User: The target is the protein with UniProt accession Q6MZZ7: TFKDETFPAADSSIGQKLLQEKRLSNVIWKRPQDLPGGPPHFILDDISRFDIQQGGAADCWFLAALGSLTQNPQYRQKILMVQSFSHQYAGIFRFRFWQCGQWVEVVIDDRLPVQGDKCLFVRPRHQNQEFWPCLLEKAYAKLLGSYSDLHYGFLEDALVDLTGGVITNIHLHSSPVDLVKAVKTATKAGSLITCATPSGPTDTAQAMENGLVSLHAYTVTGAEQIQYRRGWEEIISLWNPWGWGEAEWRGRWSDGSQEWEETCDPRKSQLHKKREDGEFWMSCQDFQQKFIAMFICSEI

The starting binder is a nanobody: QVQLVESGGGLVQPGGSLRLSCAASGFTFSDYRSYTLGWFRQAPGQGLEAVAAISGSGGRTYYADSVKGRFTISRDNSKNTLYLQMNSLRAEDTAVYYCAAHPGYGSYYTEFYDYWGQGTLVTVSS

Folding the sequences together gives this model.
């Protein structure tokens, strides 16, 4: 099976920042076949943002962009290509990124850094069976130099690197914006939409009492007007690339909130119960207060 | 209230070097070490141009193409100070240089920088 000499299964590929910060020693690298959970798949069934679960790198800026990308078939096919662990498998995978005005191919071997039997970084979903997100993160780490180079990157870079598109940026505290219209228009156009919370009380991302994560990027997944009491309220849906529920919004329109019980909107069951894997609704008013930035990346 | 004060500007010959500093103070509700910091410049008759930016926690940097390899951005979080080391200076680097801070996750677009210094003039001339 292929062994990549330019991004080897070694500490140099992780980088000193993460080795020191996480106090890692004796990191083992394994191919997906050598992990528990049965035969590995590149893609199992459909591609979904819920296949992504952030691990030990602080790369939410990349994973949030990736979460949005999963809704665009042309970009995800361009990036992921047709690959498998079975047909002509040789332990080699390839991905495309937009660099300096052109699509470039990044080739990796499929050895992933693990601690015990768990991936250190993005983790496979569906009981260790689906690996496209782990391998794509490794390819992006190779492009940037190491997994340490994924640590707290620039939000714009991931969007451009995945699409070659043009960014519209919105400062949520200083710009009037019709969020529902903007998100619906961008979604219909196939644009990627991400957003970010401001700095919190420490120098790293942290879950806050309200359930949001400070210094963190999210995918914007939808926006709606919803019937509420004697009027209408605007709500926005977000996905946290951490991929699980302890860091979900706890305020108005959150899962289990009184607002969902009180609404008579006929779309209630469609909107409220999509997934419980880091996706949630909040009012657009709360969104504009709690988030600082939104990015829309559109095709040229 | 967050305040940013630049220093280190002046007159320098082409090919010379200069180091700008930006002292920051006044943080009350969030950790300055997580802010994204940047240097911007404005030449006479021109708009603002992003020169360089540095993230808080990761130390990742951005440089405009016109300055790559010549300028180095760095920060000292123990002194709440941002630096720009400018080497191999050219006449076209003449501008007022501004320090700016974004209280959030990495971006180098000017629209996200809420806090700005008053600027320091750099003149590159024979």
């Amino acid at each position: 099976t292929f062994k990549d000499e330019t991004f080897p299964a070694a500490d140099s590929s992780i980088g000193q920042k993460l080795l020191q910060e996480k106090r890692l020693s004796n990191v083992i690298w394994k191919r997906p076949q050598d992990l528990p959970g049965g035969p590995p798949h590149f893609i199992l069934d459909d591609i979904s943002r819920f296949d992504i679960q952030q691990g030990g790198a602080a790369d939410c800026w990349f994973l949030a962009a990736l979460g949005s990308l999963t809704q665009n078939p042309q970009y995800r096919q361009k990036i992921l290509m047709v690959q498998s662990f079975s047909h002509q498998y040789a332990g080699i995978f390839r991905f495309r990124f937009w660099q300096c005005g052109q699509w470039v191919e990044v080739v990796i071997d499929d050895r992933l850094p693990v601690q015990g039997d768990k991936c250190l970084f993005v983790r496979p979903r569906h009981q260790n069976q689906e690996f496209w997100p782990c391998l794509l993160e490794k390819a992006y780490a190779k492009l940037l130099g190491s997994y340490s180079d994924l640590h707290y990157g620039f939000l714009e870079d991931a969007l451009v690197d995945l699409t070659g598109g043009v960014i519209t940026n919105i400062h949520l505290h200083s710009s009037p914006v019709d969020l529902v219209k903007a998100v619906k228009t961008a979604t219909k156009a196939g644009s990627l939409i991400t957003c970010a919370t401001p700095s919190g009380p420490t120098d790293t991302a942290q879950a806050m009492e309200n359930g949001l994560v400070s210094l963190h990027a999210y995918t914007v997944t939808g926006a709606e007007q919803i019937q509420y009491r004697r009027g209408w309220e605007e709500i926005i849906s977000l996905w946290n690339p951490w991929g699980w529920g302890e860091a979900e919004w706890r305020g108005r329109w959150s899962d289990g909130s009184q607002e969902w019980e009180e609404t008579c909107d006929p779309r209630k069951s469609q909107l409220h119960k999509k997934r419980e894997d880091g996706e949630f609704w909040m009012s657009c008013q709360d969104f504009q207060q709690k988030f600082i930035a939104m990015f829309i990346c559109s095709e040229i | 209230q967050v305040q940013l004060v630049e220093s280190g500007g002046g007159l320098v010959q082409p090919g010379g070097s200069l180091r700008l500093s930006c002292a920051a103070s006044g943080f009350t509700f969030s950790d300055y070490r997580s802010y994204t910091l940047g240097w911007f410049r404005q030449a006479p008759g021109q708009g603002l141009e992003a020169v360089a930016a540095i993230s808080g926690s990761g130390g990742r940097t951005y440089y405009a193409d016109s300055v790559k390899g010549r300028f180095t951005i760095s920060r000292d979080n123990s002194k709440n100070t941002l630096y720009l080391q400018m080497n191999s200076l050219r006449a076209e680097d003449t501008a007022v240089y501004y320090c700016a801070a974004h209280p959030g996750y990495g971006s180098y677009y000017t629209e996200f920088y809420d806090y700005w210094g008053q600027g320091t003039l750099v003149t590159v001339s024979s």

Where do they meet?

Expert: The binder's CDR1 lies along the target loop S199 to D203, and CDR2 covers target Y152 to D157. CDR3 reaches target C60, W61 and E156, and the strands carrying N169 and F295. Numbering is sequential along each chain, not by an antibody scheme. All structures and binding effects here are computed predictions, not experimental findings.

User: Binder F29 has no stable contact, D31 hydrogen bonds to target G200 and D203, and F112 rests on target N169, I170, H171, A293 and F295. What about F to S at position 29, D to T at position 31 and F to L at position 112?

Expert: This design is probably less likely to bind, by the model, so the start remains the working design. T31 only grazes target P201, and L112 loses target I170. Either loss could contribute.

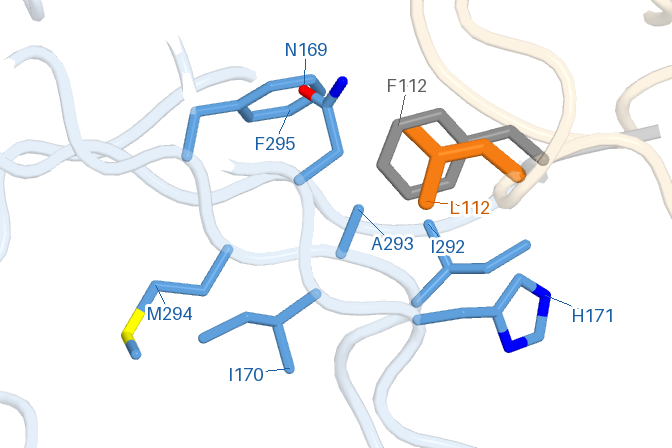
F to L at position 112 is shown near target I170 and F295, with the old side chain gray, the new orange and target residues blue. Here and below, any dashes link polar atoms that lie close in one sampled model; the text counts only contacts that most of the models share.

User: In CDR2, A53 and Y62 touch target F154, and the G58 backbone bonds to target K17. What of A to M at position 53, G to Q at position 58 and Y to V at position 62?

Expert: They are predicted to diminish binding. M53 and V62 still meet target F154 and Q58 bonds to target D149, but the binder shifts and D31 loses its bond to target G200. The reshaped CDR2 may fit less well, though no single change can be blamed.

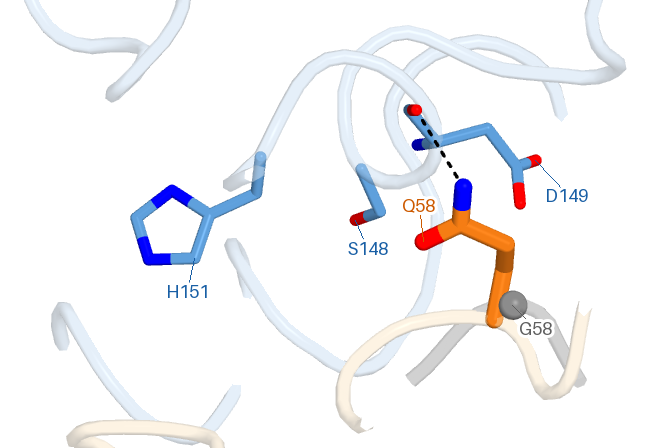
G to Q at position 58 is shown near target D149, with the old binder overlaid on the new pose.

User: Returning to binder D31 on the target loop and F112 on the strands, what about D to R at position 31 with F to L at position 112?

Expert: Predicted binding is about the same, and neither change is kept. R31 only brushes the loop and L112 again misses target I170, while binder S30 gains a bond to the target P201 backbone, which may compensate.

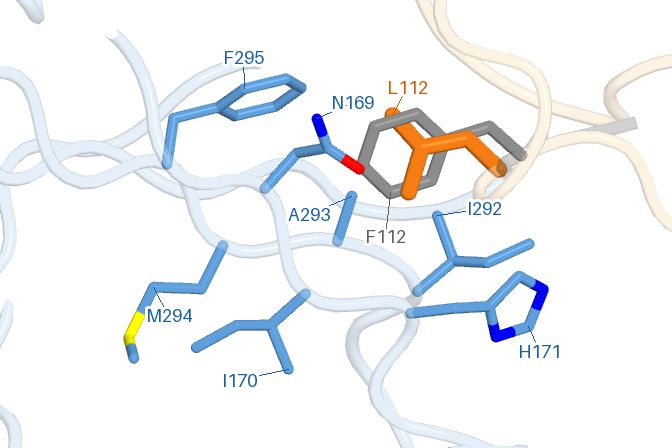
F to L at position 112 is shown beside target N169, I170 and F295.

User: Binder S30 touches target S199, and S55 skims target Y152 and F154. What about S to Y at position 30 and S to T at position 55?

Expert: The model sees little difference, so the working design stands. Y30 covers target S199 and G200, and T55 meets target F154. Binder D31 loses its loop hydrogen bonds, perhaps cancelling those gains.

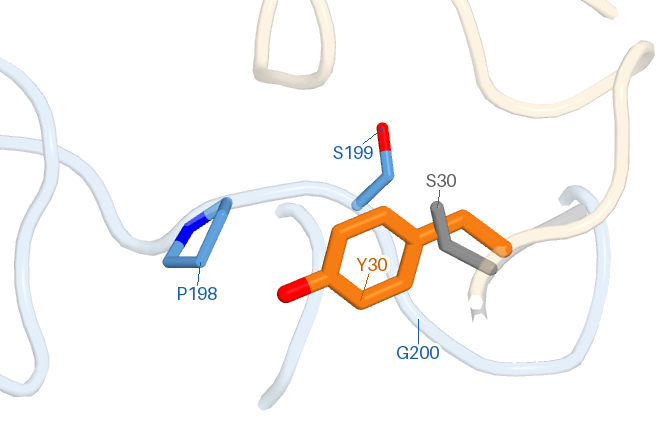
S to Y at position 30 is shown beside target S199 and G200.

User: Suppose D to R at position 31 and F to L at position 112, at the loop and strands, come with G to Y at position 58, whose backbone bonds to target K17?

Expert: That is expected to be a much weaker binder, with no reliable placement on the target. The other two changes were neutral together, which implicates Y58 in this combination. CDR2 may need glycine's small size or backbone freedom there.

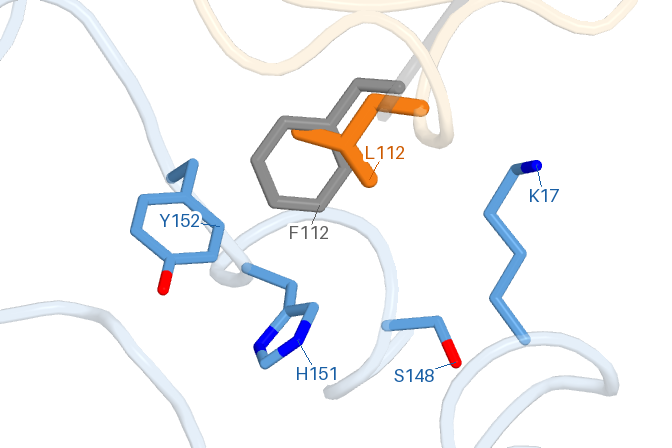
F to L at position 112 is shown with target K17 and Y152, the old binder overlaid on the new pose.

User: What about S to Y at position 30, against target S199, with F to M at position 112, on the strands?

Expert: The pair is predicted to boost binding and enters the working design. Y30 extends to target G200, while M112 keeps target N169, I170, H171 and F295. Tyrosine offers more surface, and flexible methionine may mould to the strands, but neither change is tested alone.

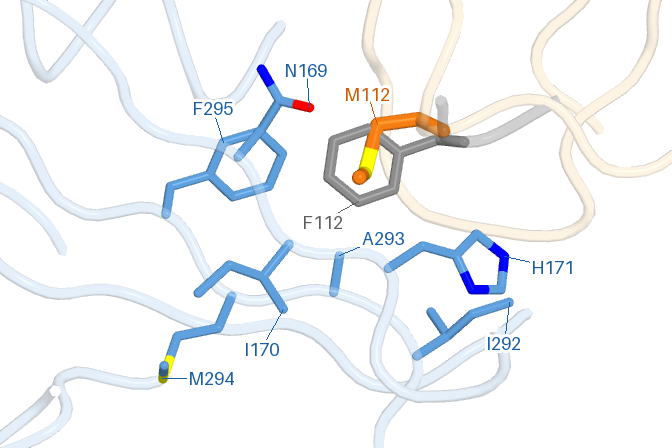
F to M at position 112 is shown against target N169, I170, H171 and F295.

User: In CDR3, Y105 bonds to the target A58 backbone and sits among target C60, W61, Y152, L155, L215 and H216. What does Y to G at position 105 do?

Expert: It makes the nanobody far less likely to bind, by the model, and is dropped. No dependable pose remains. Glycine has neither ring nor hydroxyl, so the change probably removes a central anchor.

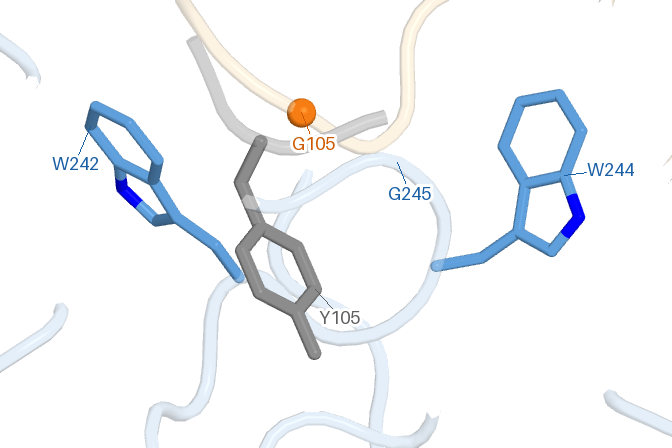
Y to G at position 105 is shown with target W242 and W244, the old binder overlaid on the new pose.

User: And S to T at position 55 alone, where serine skims target Y152 and F154?

Expert: Expected binding is essentially unchanged, so serine stays. T55 bonds to the target Y152 backbone and leans on F154, but neighbouring contacts rearrange, possibly leaving no net gain.

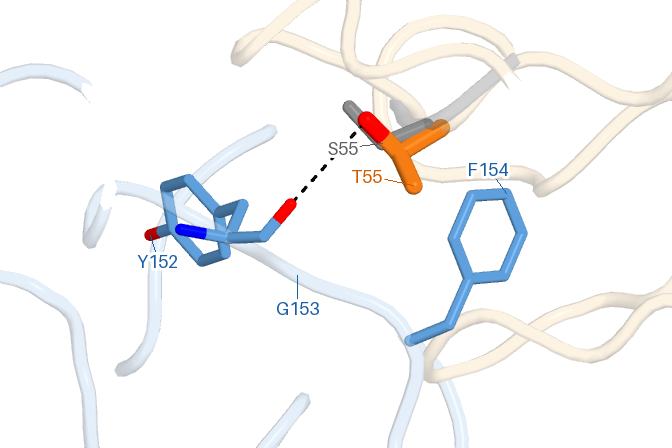
S to T at position 55 is shown beside target Y152, G153 and F154.

User: Binder Y30 covers target S199 and G200, D31 meets target G200 and T202, and M112 lies on the strands. What about Y to S at position 30, D to T at position 31 and M to L at position 112?

Expert: A weaker binder is expected. Neither S30 nor T31 holds target G200, and L112 trades target I170 for A293. Poorer fit at either patch could explain it.

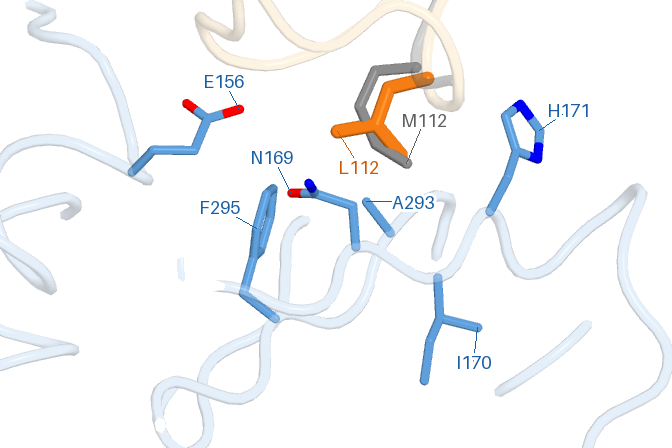
M to L at position 112 is shown near target I170, A293 and F295.

User: What if Y to S at position 30 and M to L at position 112 come instead with T to A at position 36, where threonine grazes target F154?

Expert: This is predicted to diminish binding sharply. The binder shifts, S34 loses its bond to target S199, and S30 and L112 make only glancing contacts. A36 still grazes target F154, so any role for threonine may lie in supporting the binder's own loops.

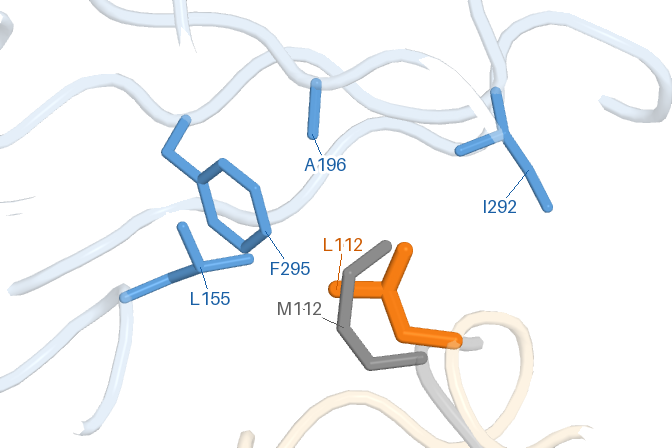
M to L at position 112 is shown near target I292 and F295, with the old binder overlaid on the new pose.

User: Binder G56 has no lasting contact, S107 bonds to target E156, and E111 brushes target N169 and H171. What about G to H at position 56, S to T at position 107 and E to D at position 111?

Expert: By the model, binding is about as likely as before, and the working design stands. H56 reaches target Y152, D203 and L215, while T107 and D111 behave like their predecessors. The contacts do not explain why the added reach brings no gain.

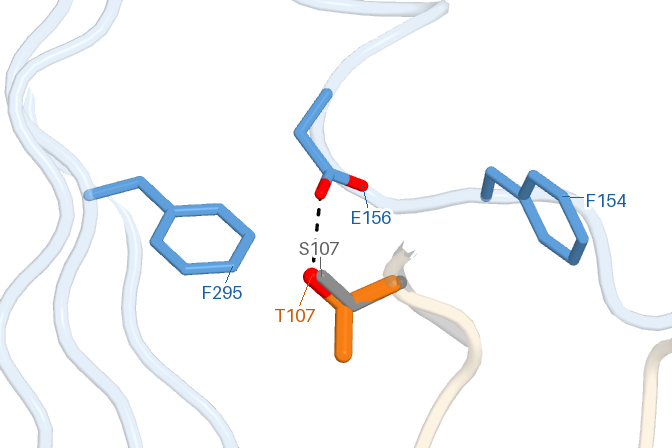
S to T at position 107 is shown beside target E156.

User: And G to H at position 56 and S to T at position 107 with S to T at position 55, at the edge of target F154?

Expert: This is expected to be a slightly stronger binder and becomes the working design. T55 rests on target G153 and F154. H56 meets target Y152 and L215 and bonds to the D203 backbone, and T107 keeps the bond to target E156. Each change has appeared in a neutral design, so small benefits may be adding up.

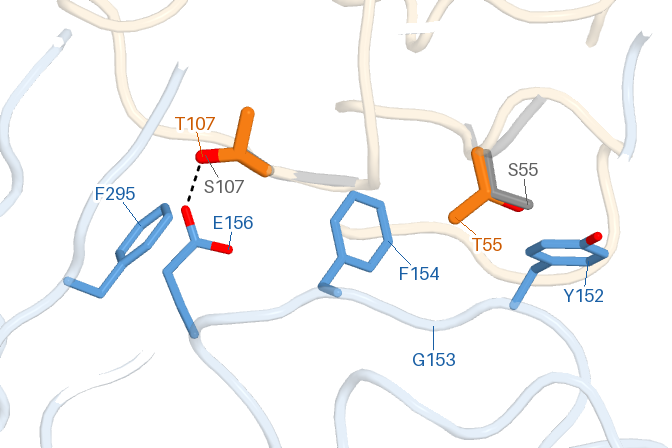
S to T at positions 55 and 107 is shown with target G153, F154 and E156.

User: Binder R33 brushes target D203, Y62 lies against target F154, and T107 bonds to target E156. What about R to Q at position 33, Y to Q at position 62 and T to W at position 107?

Expert: Binding becomes far less likely, by the model, and the changes are dropped. Without a trustworthy pose, contacts cannot identify the cause. Tryptophan may crowd target E156, and glutamine gives up aromatic packing on target F154.

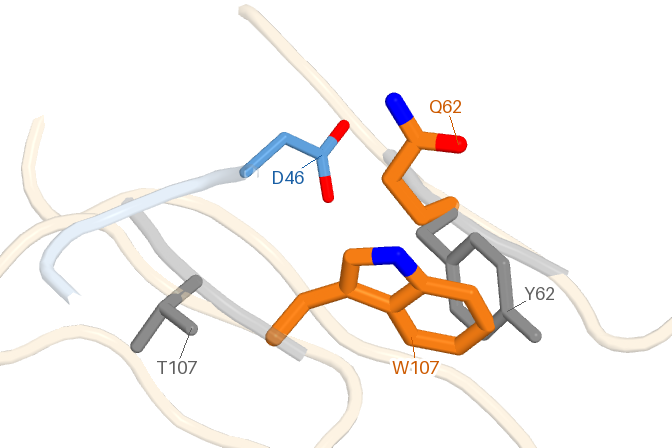
T to W at position 107 and Y to Q at position 62 are shown with target D46, the old binder overlaid on the new pose.

User: Binder F29, D31 and Y32 have no stable contacts in the working design, and E111 brushes target N169 and H171. What about F to S at position 29, D to P at position 31, Y to F at position 32 and E to D at position 111?

Expert: Together they are predicted to boost binding, and all are kept. P31 settles against target P201, S29 and F32 make no steady contact, and D111 remains peripheral. Binder S34 loses a side-chain bond to target S199. Proline may stiffen CDR1 in a suitable shape, but its contribution is not isolated.

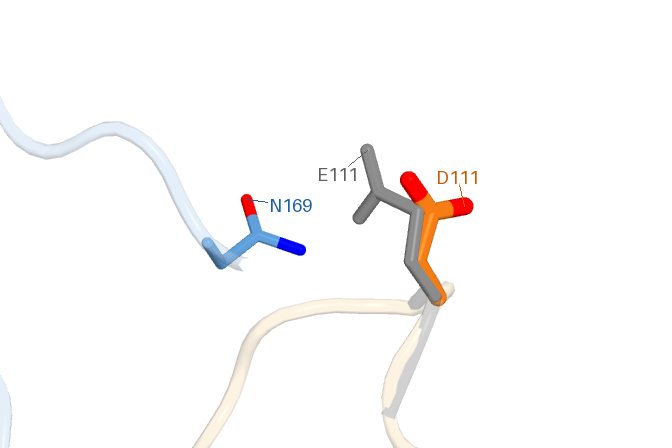
E to D at position 111 is shown near target N169.

User: Which design is best overall?

Expert: The working design, now expected to be a much stronger binder than the start: QVQLVESGGGLVQPGGSLRLSCAASGFTSYPFRSYTLGWFRQAPGQGLEAVAAITHSGGRTYYADSVKGRFTISRDNSKNTLYLQMNSLRAEDTAVYYCAAHPGYGTYYTDMYDYWGQGTLVTVSS

Its new residues are S29, Y30, P31, F32, T55, H56, T107, D111 and M112.

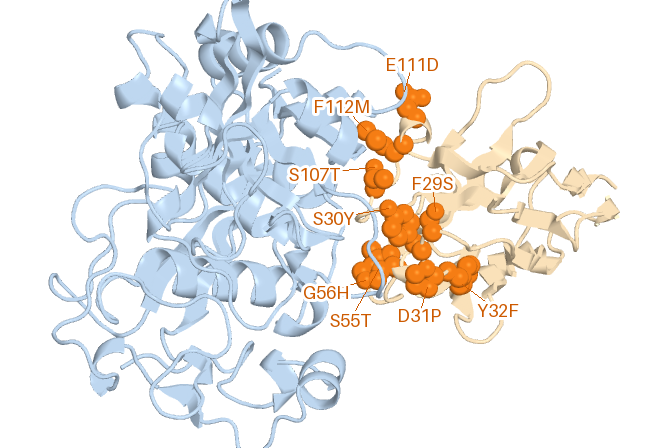
The final complex is shown with the target pale blue, the binder pale orange and side chains that differ from the start as orange spheres.

User: What does this target want from a binder?

Expert: The predictions most clearly favor keeping Y105, whose ring and hydroxyl occupy the pocket around target C60 and W61. Nearby, they favor a small hydroxyl side chain at 107 for target E156. Binder Y108, Y109 and R60 also engage the acidic E156 and D157 patch, though they are never varied.

The favored design surrounds target F154 with binder A53, T55 and Y62, and spans target Y152 and D203 with H56. It lays flexible, hydrophobic M112 on the strands and the rings of Y30 and P31 on the target S199 to P201 loop. These preferences rest on combined changes.

The predictions argue against removing the ring at 105 and, less directly, against enlarging G58. Leucine at 112 never appears in an improved design, while A36, W107 and nonaromatic residues at 62 appear only in combinations predicted to bind more weakly.